Substitutions in a minibinder against a bacterial HEPN domain-containing protein

The target is a bacterial HEPN domain-containing protein.

Target sequence: MDELVDYRLDSAKEKLESAKILLDNEHYKDSIGRSYYAIFSAVRAVLAKDAVDFAKHAGVISYFQREYIKTGIFDKKYSTYLQEAFQIRNNCDYNDFYIVAKADAEEQYARAVEYYDAVKMYLTQGK

Starting binder sequence: HLTDKEIFNRAYFIMFEAVDIFSDEEWDEAIRFSEEIGGVMDRLMEEWEREEDRALRELLGIR

This is the structural model for those sequences.
């Protein structure tokens, strides 16, 4: 496995650990944000295997959507997870009355773990 | 010419909504444009991360 791939997978795992700490301490907004970044780091690990990187956040996501979601390498649900993880965190900035419930943060954390596991399985295949 | 909000909305569409809509040609152009759009999305992500880091430092007792 590529050293950069391993580094980004480890970064994703660290973000999941942080998301859990924040969740367990009732910092739900920050937990969902960290869950999103765990997913993003896992996506970057996939791109690193192809020796591809983008300077901009949107470039990373767009490449993954086209090359891994549209192609069916990753299930369409992982595109939905990515979008909804971003959307729920973004809503916290736009809606002063939006309150992140514990259940929402728990769901996002669980999805991020599932995402990480799927990416790790993909990247360790055919070693 | 483009406001930060307009750039954000364009980036959001490219990241999350274009995958089911665009032809291969449109997609190639969208990826190229996503790299040319200013750093509005990246600055937002950095702000989120700083907030989260602050919360973690407080919980862990790190200053």
């Amino acid at each position: 496995m590529d050293e950069l791939v391993d580094y980004r997978l480890d970064s994703a795992k660290e973000k999941l650990e942080s998301a859990k700490i924040l969740l367990d301490n009732e910092h739900y907004k920050d937990s969902i944000g960290r869950s999103y970044y765990a997913i993003f780091s896992a996506v970057r690990a996939v791109l690193a295997k192809d020796a591809v990187d983008f300077a901009k956040h949107a470039g990373v996501i767009s490449y993954f959507q086209r090359e891994y979601i549209k192609t069916g390498i990753f299930d369409k649900k992982y595109s939905t997870y990515l979008q909804e993880a971003f959307q729920i965190r973004n809503n916290c900035d736009y809606n002063d009355f939006y309150i992140v419930a514990k259940a929402d943060a728990e769901e996002q954390y669980a999805r991020a773990v599932e995402y990480y596991d799927a990416v790790k399985m993909y990247l360790t295949q055919g070693k | 010419h483009l406001t930060d909000k307009e750039i954000f909305n364009r980036a959001y569409f490219i990241m999350f909504e274009a995958v089911d809509i665009f032809s291969d040609e449109e997609w190639d152009e969208a990826i190229r444009f996503s790299e040319e759009i200013g750093g509005v999305m990246d600055r937002l992500m950095e702000e989120w991360e700083r907030e989260e880091d602050r919360a973690l430092r407080e919980l862990l007792g790190i200053r």

All structures and binding effects described here are computed predictions, not measurements.

Problem: Is the A55I candidate a better binder than the starting sequence?

Solution: No, it is predicted to be poorer. Ala55, in the binder's second helix, packs against target Asp30. The candidate cannot be placed reliably, so crowding by the larger, branched isoleucine is only an inference. The starting design remains the parent sequence.

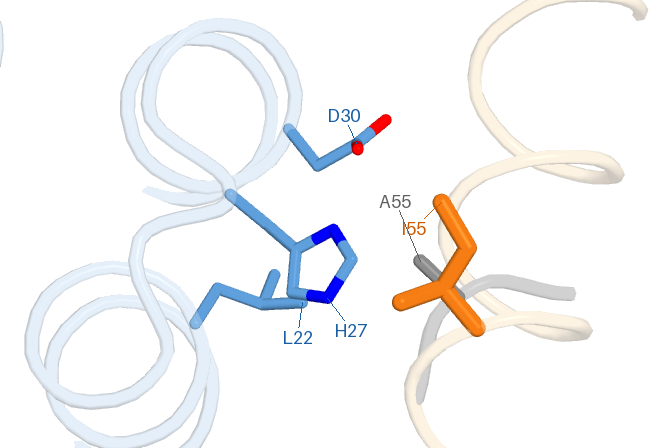
A55I beside target Leu22, His27 and Asp30, with the old side chain gray, the new one orange and target residues blue. These views use one predicted model apiece and draw its polar contacts as dashes; a bond that most other predictions lack is treated as absent in the text.

Problem: Is the combined effect of S34A, G39E and E47R on affinity positive, negative or null?

Solution: Positive, by prediction. In the second helix, binder Ala34 keeps serine's contact with target Ala58, while Glu39 forms a salt bridge with target Lys56, which glycine only grazes. Binder Arg47 replaces an unengaged glutamate and pairs with target Asp93, despite lying near the target's like-charged Arg89. The new charge pairs plausibly help, though neither is tested alone. This candidate becomes the parent sequence.

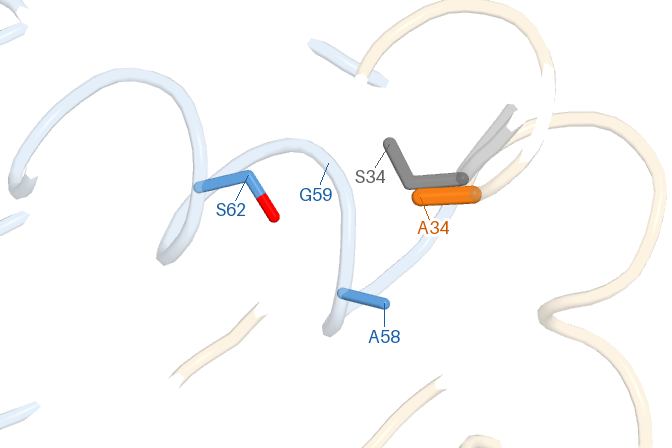
S34A with target Ala58, Gly59 and Ser62.

Problem: Would I14K, F16Y and L59F likely compromise the binder's hold?

Solution: Yes, a severe loss is predicted. In the parent's first helix, Ile14 brushes target Ser62, and Phe16 nestles among target Ile61, Leu82, Gln83 and Phe86. Second-helix Leu59 lies against target Leu22, Asn25 and His27. No dependable complex emerges, but a hydroxyl in the largely nonpolar site around binder position 16 may be costly.

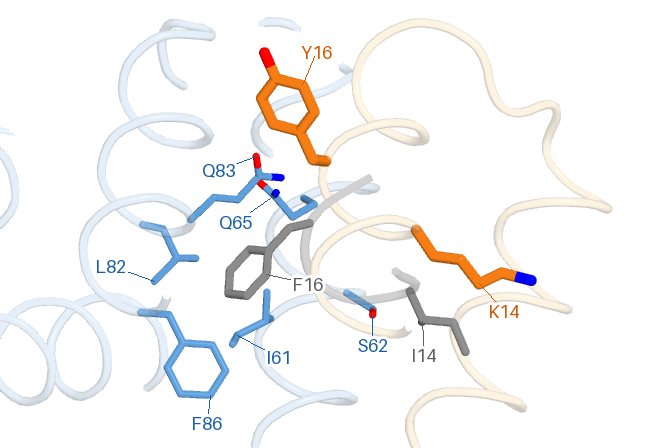
F16Y and I14K with target Ile61, Ser62, Leu82, Gln83 and Phe86.

Problem: How does M15I change affinity for the target?

Solution: It lowers predicted affinity. Binder Met15, in the first helix, rests on target Ala58 and Ile61 and makes a backbone hydrogen bond to target Gln65. Isoleucine's contacts are uncertain, but its branched side chain may fit less well than flexible methionine.

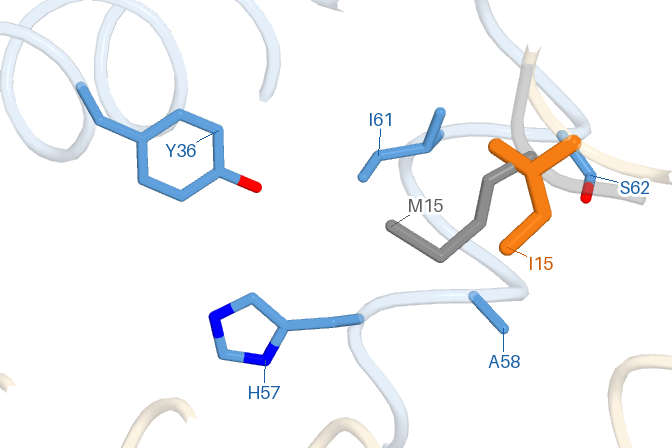
M15I with target His57, Ala58 and Ile61.

Problem: Does the candidate with F16E, I31Q and E39A hold the target more tightly?

Solution: Seemingly not; its modelled grip loosens greatly, leaving no clear binding position. A charge replaces binder Phe16 at its hydrophobic site, polar glutamine replaces the isoleucine lying on target Phe54 and Ser62, and alanine cannot bridge to target Lys56. Any of these could contribute.

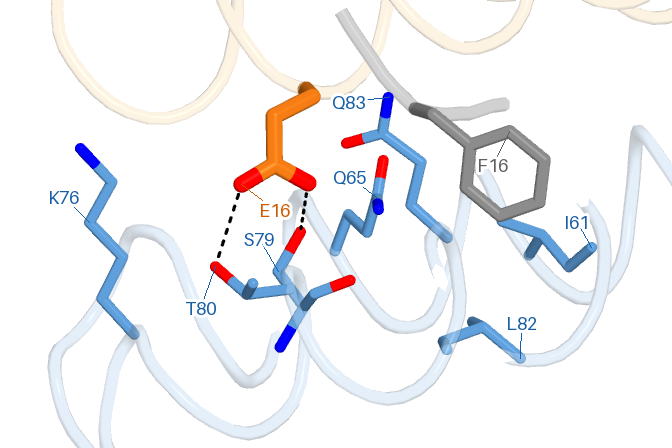
F16E with target Ile61, Ser79, Leu82 and Gln83.

Problem: Could you check whether F13H with E52L makes a better binder than the parent sequence?

Solution: It makes a poorer one, by prediction. Binder Phe13, in the first helix, has no lasting target contact. Second-helix Glu52 packs against target Asp30, Gly33 and Arg34 and forms a salt bridge with that arginine. Losing the bridge is a plausible cause, although the candidate's placement is uncertain.

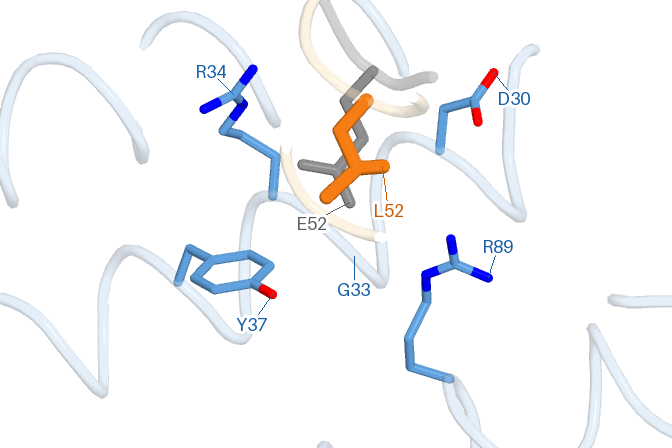
E52L with target Asp30, Gly33 and Arg34.

Problem: Do L44M and E52D have a positive, negative or null effect on affinity?

Solution: The computed effect is negative. In the second helix, binder Met44 settles onto target Phe86, which leucine only skims. Binder Asp52, however, loses glutamate's contacts with target Gly33 and Arg34 and sits beside the target's negative Asp30. The shorter acid seems to trade attraction for repulsion. Binder Leu56 also loses contact with target Ser18.

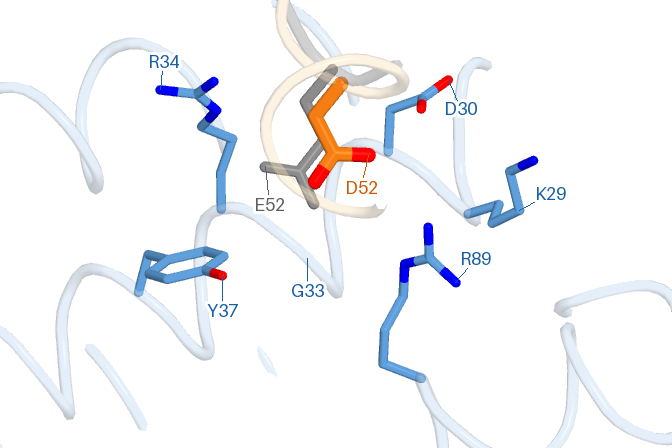
E52D with target Asp30, Gly33 and Arg34.

Problem: Are E35R, D42K and E52R likely to compromise the hold on the target?

Solution: Yes, the predicted hold is far weaker, with no trustworthy bound arrangement. In the parent's second helix, Glu35 and Asp42 both lie against target Lys56 and hydrogen-bond to the nearby target backbone, while Glu52 pairs with target Arg34. Reversing these charges probably sets positive against positive.

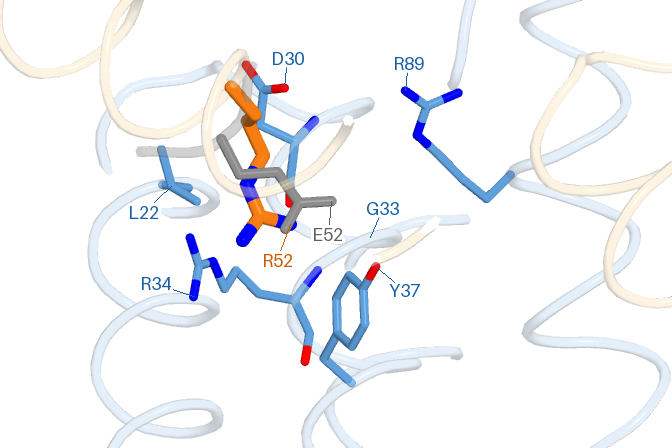
E52R laid onto the earlier design's pose, with target Asp30, Arg34 and Arg89.

Problem: What does D42E do to affinity?

Solution: It is expected to lower it. Like aspartate, binder Glu42 touches target Lys56 and hydrogen-bonds to the backbone of target His57, and binder Glu52 even gains a salt bridge to target Arg89. The contacts do not explain the loss.

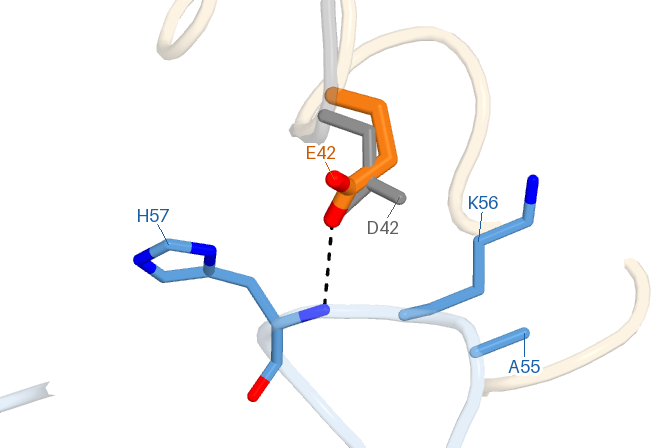
D42E with target Ala55, Lys56 and His57.

Problem: Do F16I and D53A give a tighter grip?

Solution: Seemingly not; the predicted grip is much looser, and the binding geometry is unresolved. Isoleucine may fill the site beside target Leu82 and Phe86 less well than an aromatic ring. Alanine also removes the salt bridge from the binder's second-helix Asp53 to target Arg34.

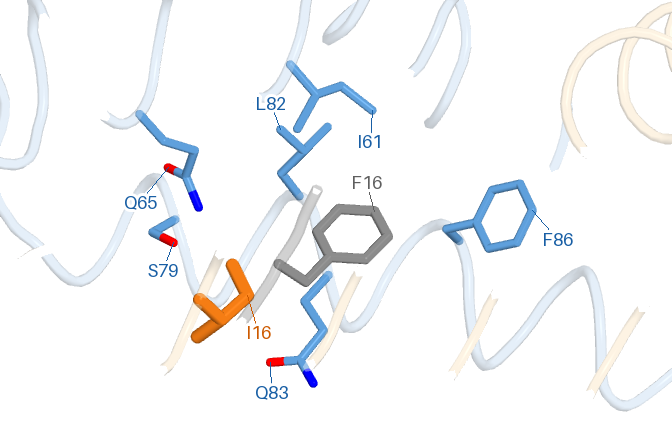
F16I with target Ile61, Leu82, Gln83 and Phe86.

Problem: Is the version with E39G, R47E and E52L a better binder than the parent sequence?

Solution: No, it is modelled as poorer. The substituted positions lose their salt bridges to target Lys56, Asp93 and Arg34, respectively, and binder Trp48 loses contact with target Phe86, Asn90 and Asp93. Binder Leu52 keeps glutamate's packing and adds target Tyr37, which apparently does not compensate.

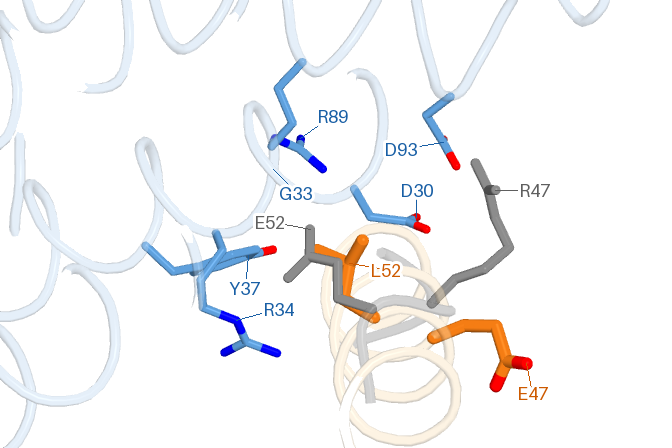
E52L and R47E with target Arg34, Tyr37, Arg89 and Asp93.

Problem: Is the effect of A11L with A55S on affinity positive, negative or null?

Solution: Strongly positive, by prediction. First-helix Leu11 only grazes target Ala58, as alanine does. Binder Ser55 turns simple packing on target Asp30 into a hydrogen bond, suggesting that a small donor suits this carboxylate. Elsewhere, binder Val19 gains packing on target Ile69, binder Asp24 a salt bridge to target Arg66, and binder Glu35 a backbone hydrogen bond to target Lys56. Neither substitution can take sole credit, and both enter the parent sequence.

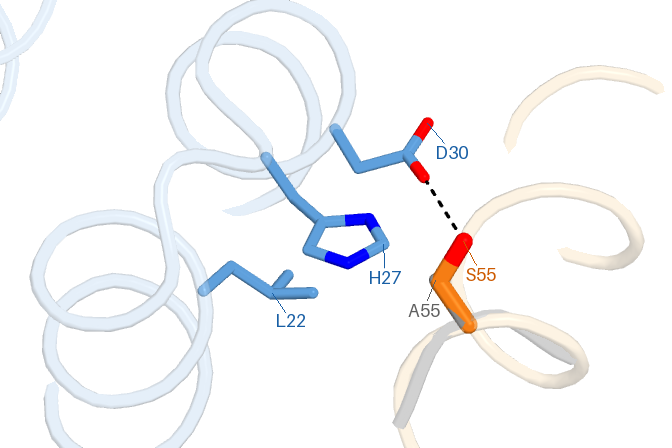
A55S with target Leu22, His27 and Asp30.

Problem: Would N9D, R32A and E52G likely compromise the binder's hold?

Solution: Yes, a large loss is expected, and no convincing complex forms in the model. Binder Asn9 and Arg32, in the first and second helices, lack steady target contacts. Suspicion therefore falls on binder Gly52, which gives up glutamate's packing and its bridge to target Arg34 and may destabilize the helix.

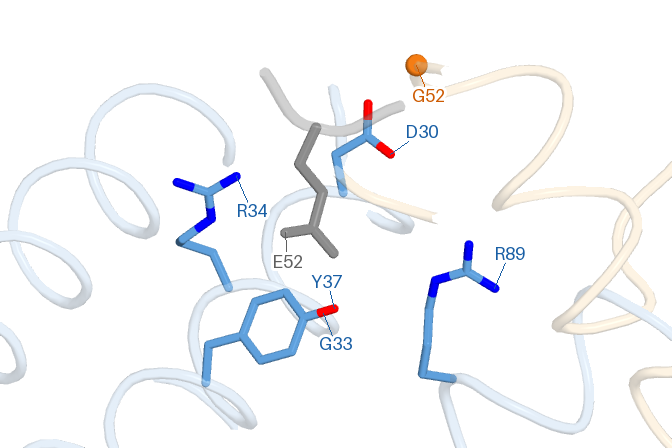
E52G laid onto the earlier design's pose, with target Asp30, Arg34 and Tyr37.

Problem: How do E17G, D28E and E52L change affinity?

Solution: They lower predicted affinity sharply. First-helix Gly17 loses glutamate's hydrogen bond to target Gln83. In the second helix, Glu28 fails to keep aspartate's salt bridge to target Arg66, and Leu52 retains packing but cannot pair with target Arg34. Binder Asp24 and Glu51 also lose bridges to target Arg66 and Lys29, respectively. These polar losses probably add up.

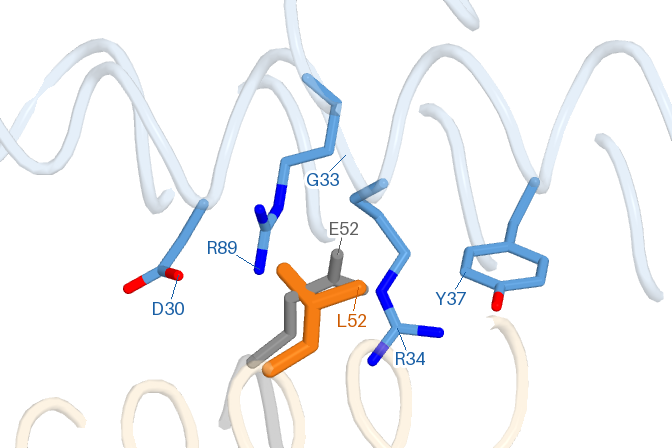
E52L with target Asp30, Gly33, Arg34 and Tyr37.

Problem: Does the candidate with F22W, W27Y and D53E hold on more tightly?

Solution: Seemingly not; its computed grip is far looser. In the parent sequence, loop residue Phe22 makes a backbone hydrogen bond to target Lys70, second-helix Trp27 leans on target Ser62 and Arg66, and Asp53 pairs with target Arg34. The substitutions preserve chemical class, so shape may matter, but without a reliable structure the cause stays open.

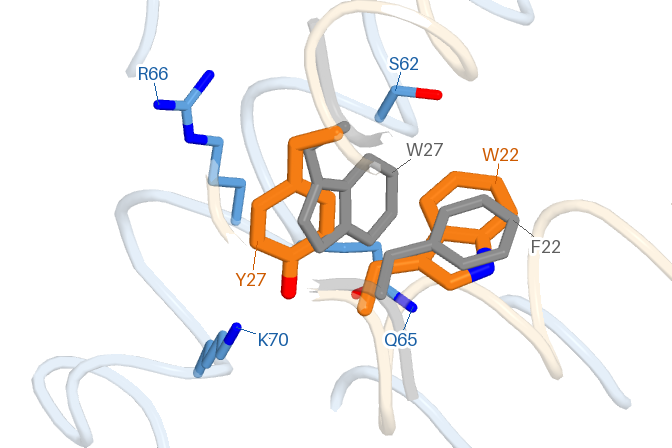
W27Y and F22W with target Ser62, Gln65, Arg66 and Lys70.

Problem: Could you check whether E52G with R54E improves on the parent sequence?

Solution: It does not; predicted binding is far poorer, with no well-defined placement. Binder Arg54, in the second helix, has no steady target partner, whereas glycine again strips away the side chain that engages target Arg34. This points to binder Glu52 without isolating it.

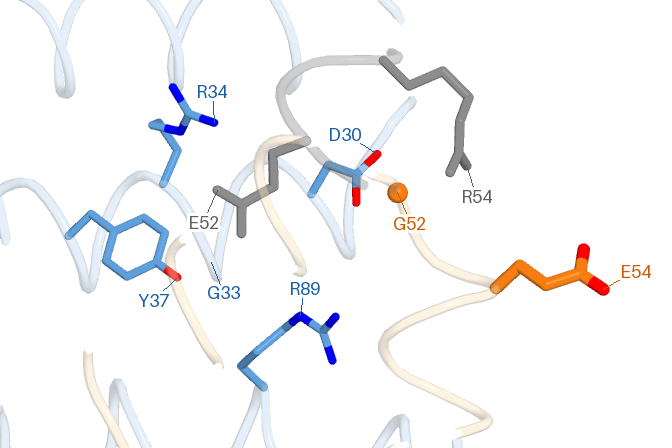
E52G and R54E laid onto the earlier design's pose, with target Asp30, Arg34 and Tyr37.

Problem: Is the effect of I37Y on affinity positive, negative or null?

Solution: Positive, by prediction. Neither residue at this second-helix position touches the target steadily, and binder Asp42 and Glu52 lose packing on target His57 and Tyr37, respectively. The contacts leave the gain unexplained. The substitution is carried forward.

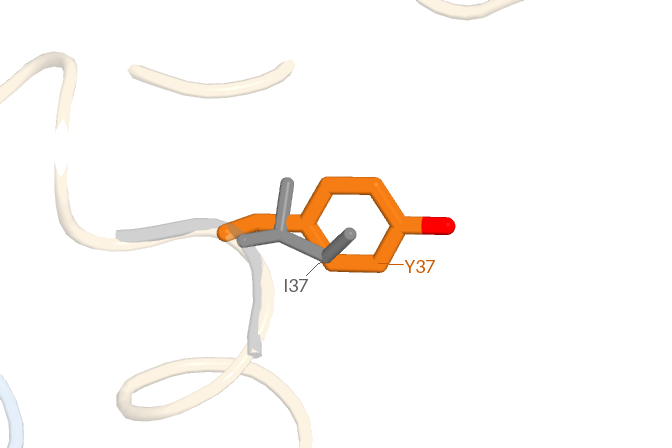
I37Y, with no target residue close enough to be drawn.

The best design carries A11L, S34A, I37Y, G39E, E47R and A55S. It is predicted to bind far better than the start, through a confidently modelled interface.

Final sequence: HLTDKEIFNRLYFIMFEAVDIFSDEEWDEAIRFAEEYGEVMDRLMERWEREEDRSLRELLGIR

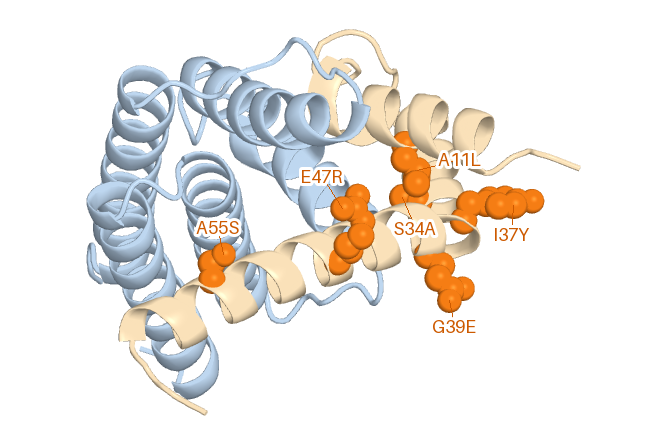
The final complex, with the target pale blue, the binder pale orange and side chains that differ from the start as orange spheres.

The predictions favor a hydrophobic center, with flexible Met15 and aromatic Phe16 of the binder covering target Ala58, Ile61, Leu82 and Phe86. Binder Phe8, Tyr12, Met41, Met45 and Trp48 also meet target Phe86, though none is varied.

Around that center, they favor binder acids facing the target's basic residues: Glu52 and Asp53 at Arg34, Asp24 and Asp28 at Arg66, and Glu35 and Asp42 at Lys56. The bridge from binder Glu39 is absent from the final model, so its value is less clear. Target Asp30 and Asp93 appear to suit the binder's small donor Ser55 and positive Arg47, respectively.

On the binder, single substitutions argue against isoleucine at 15 or 55 and a longer acid at 42. Grouped substitutions, whose individual effects are less certain, argue against replacing Phe16, reversing the interface acids, or shortening or neutralizing Glu52.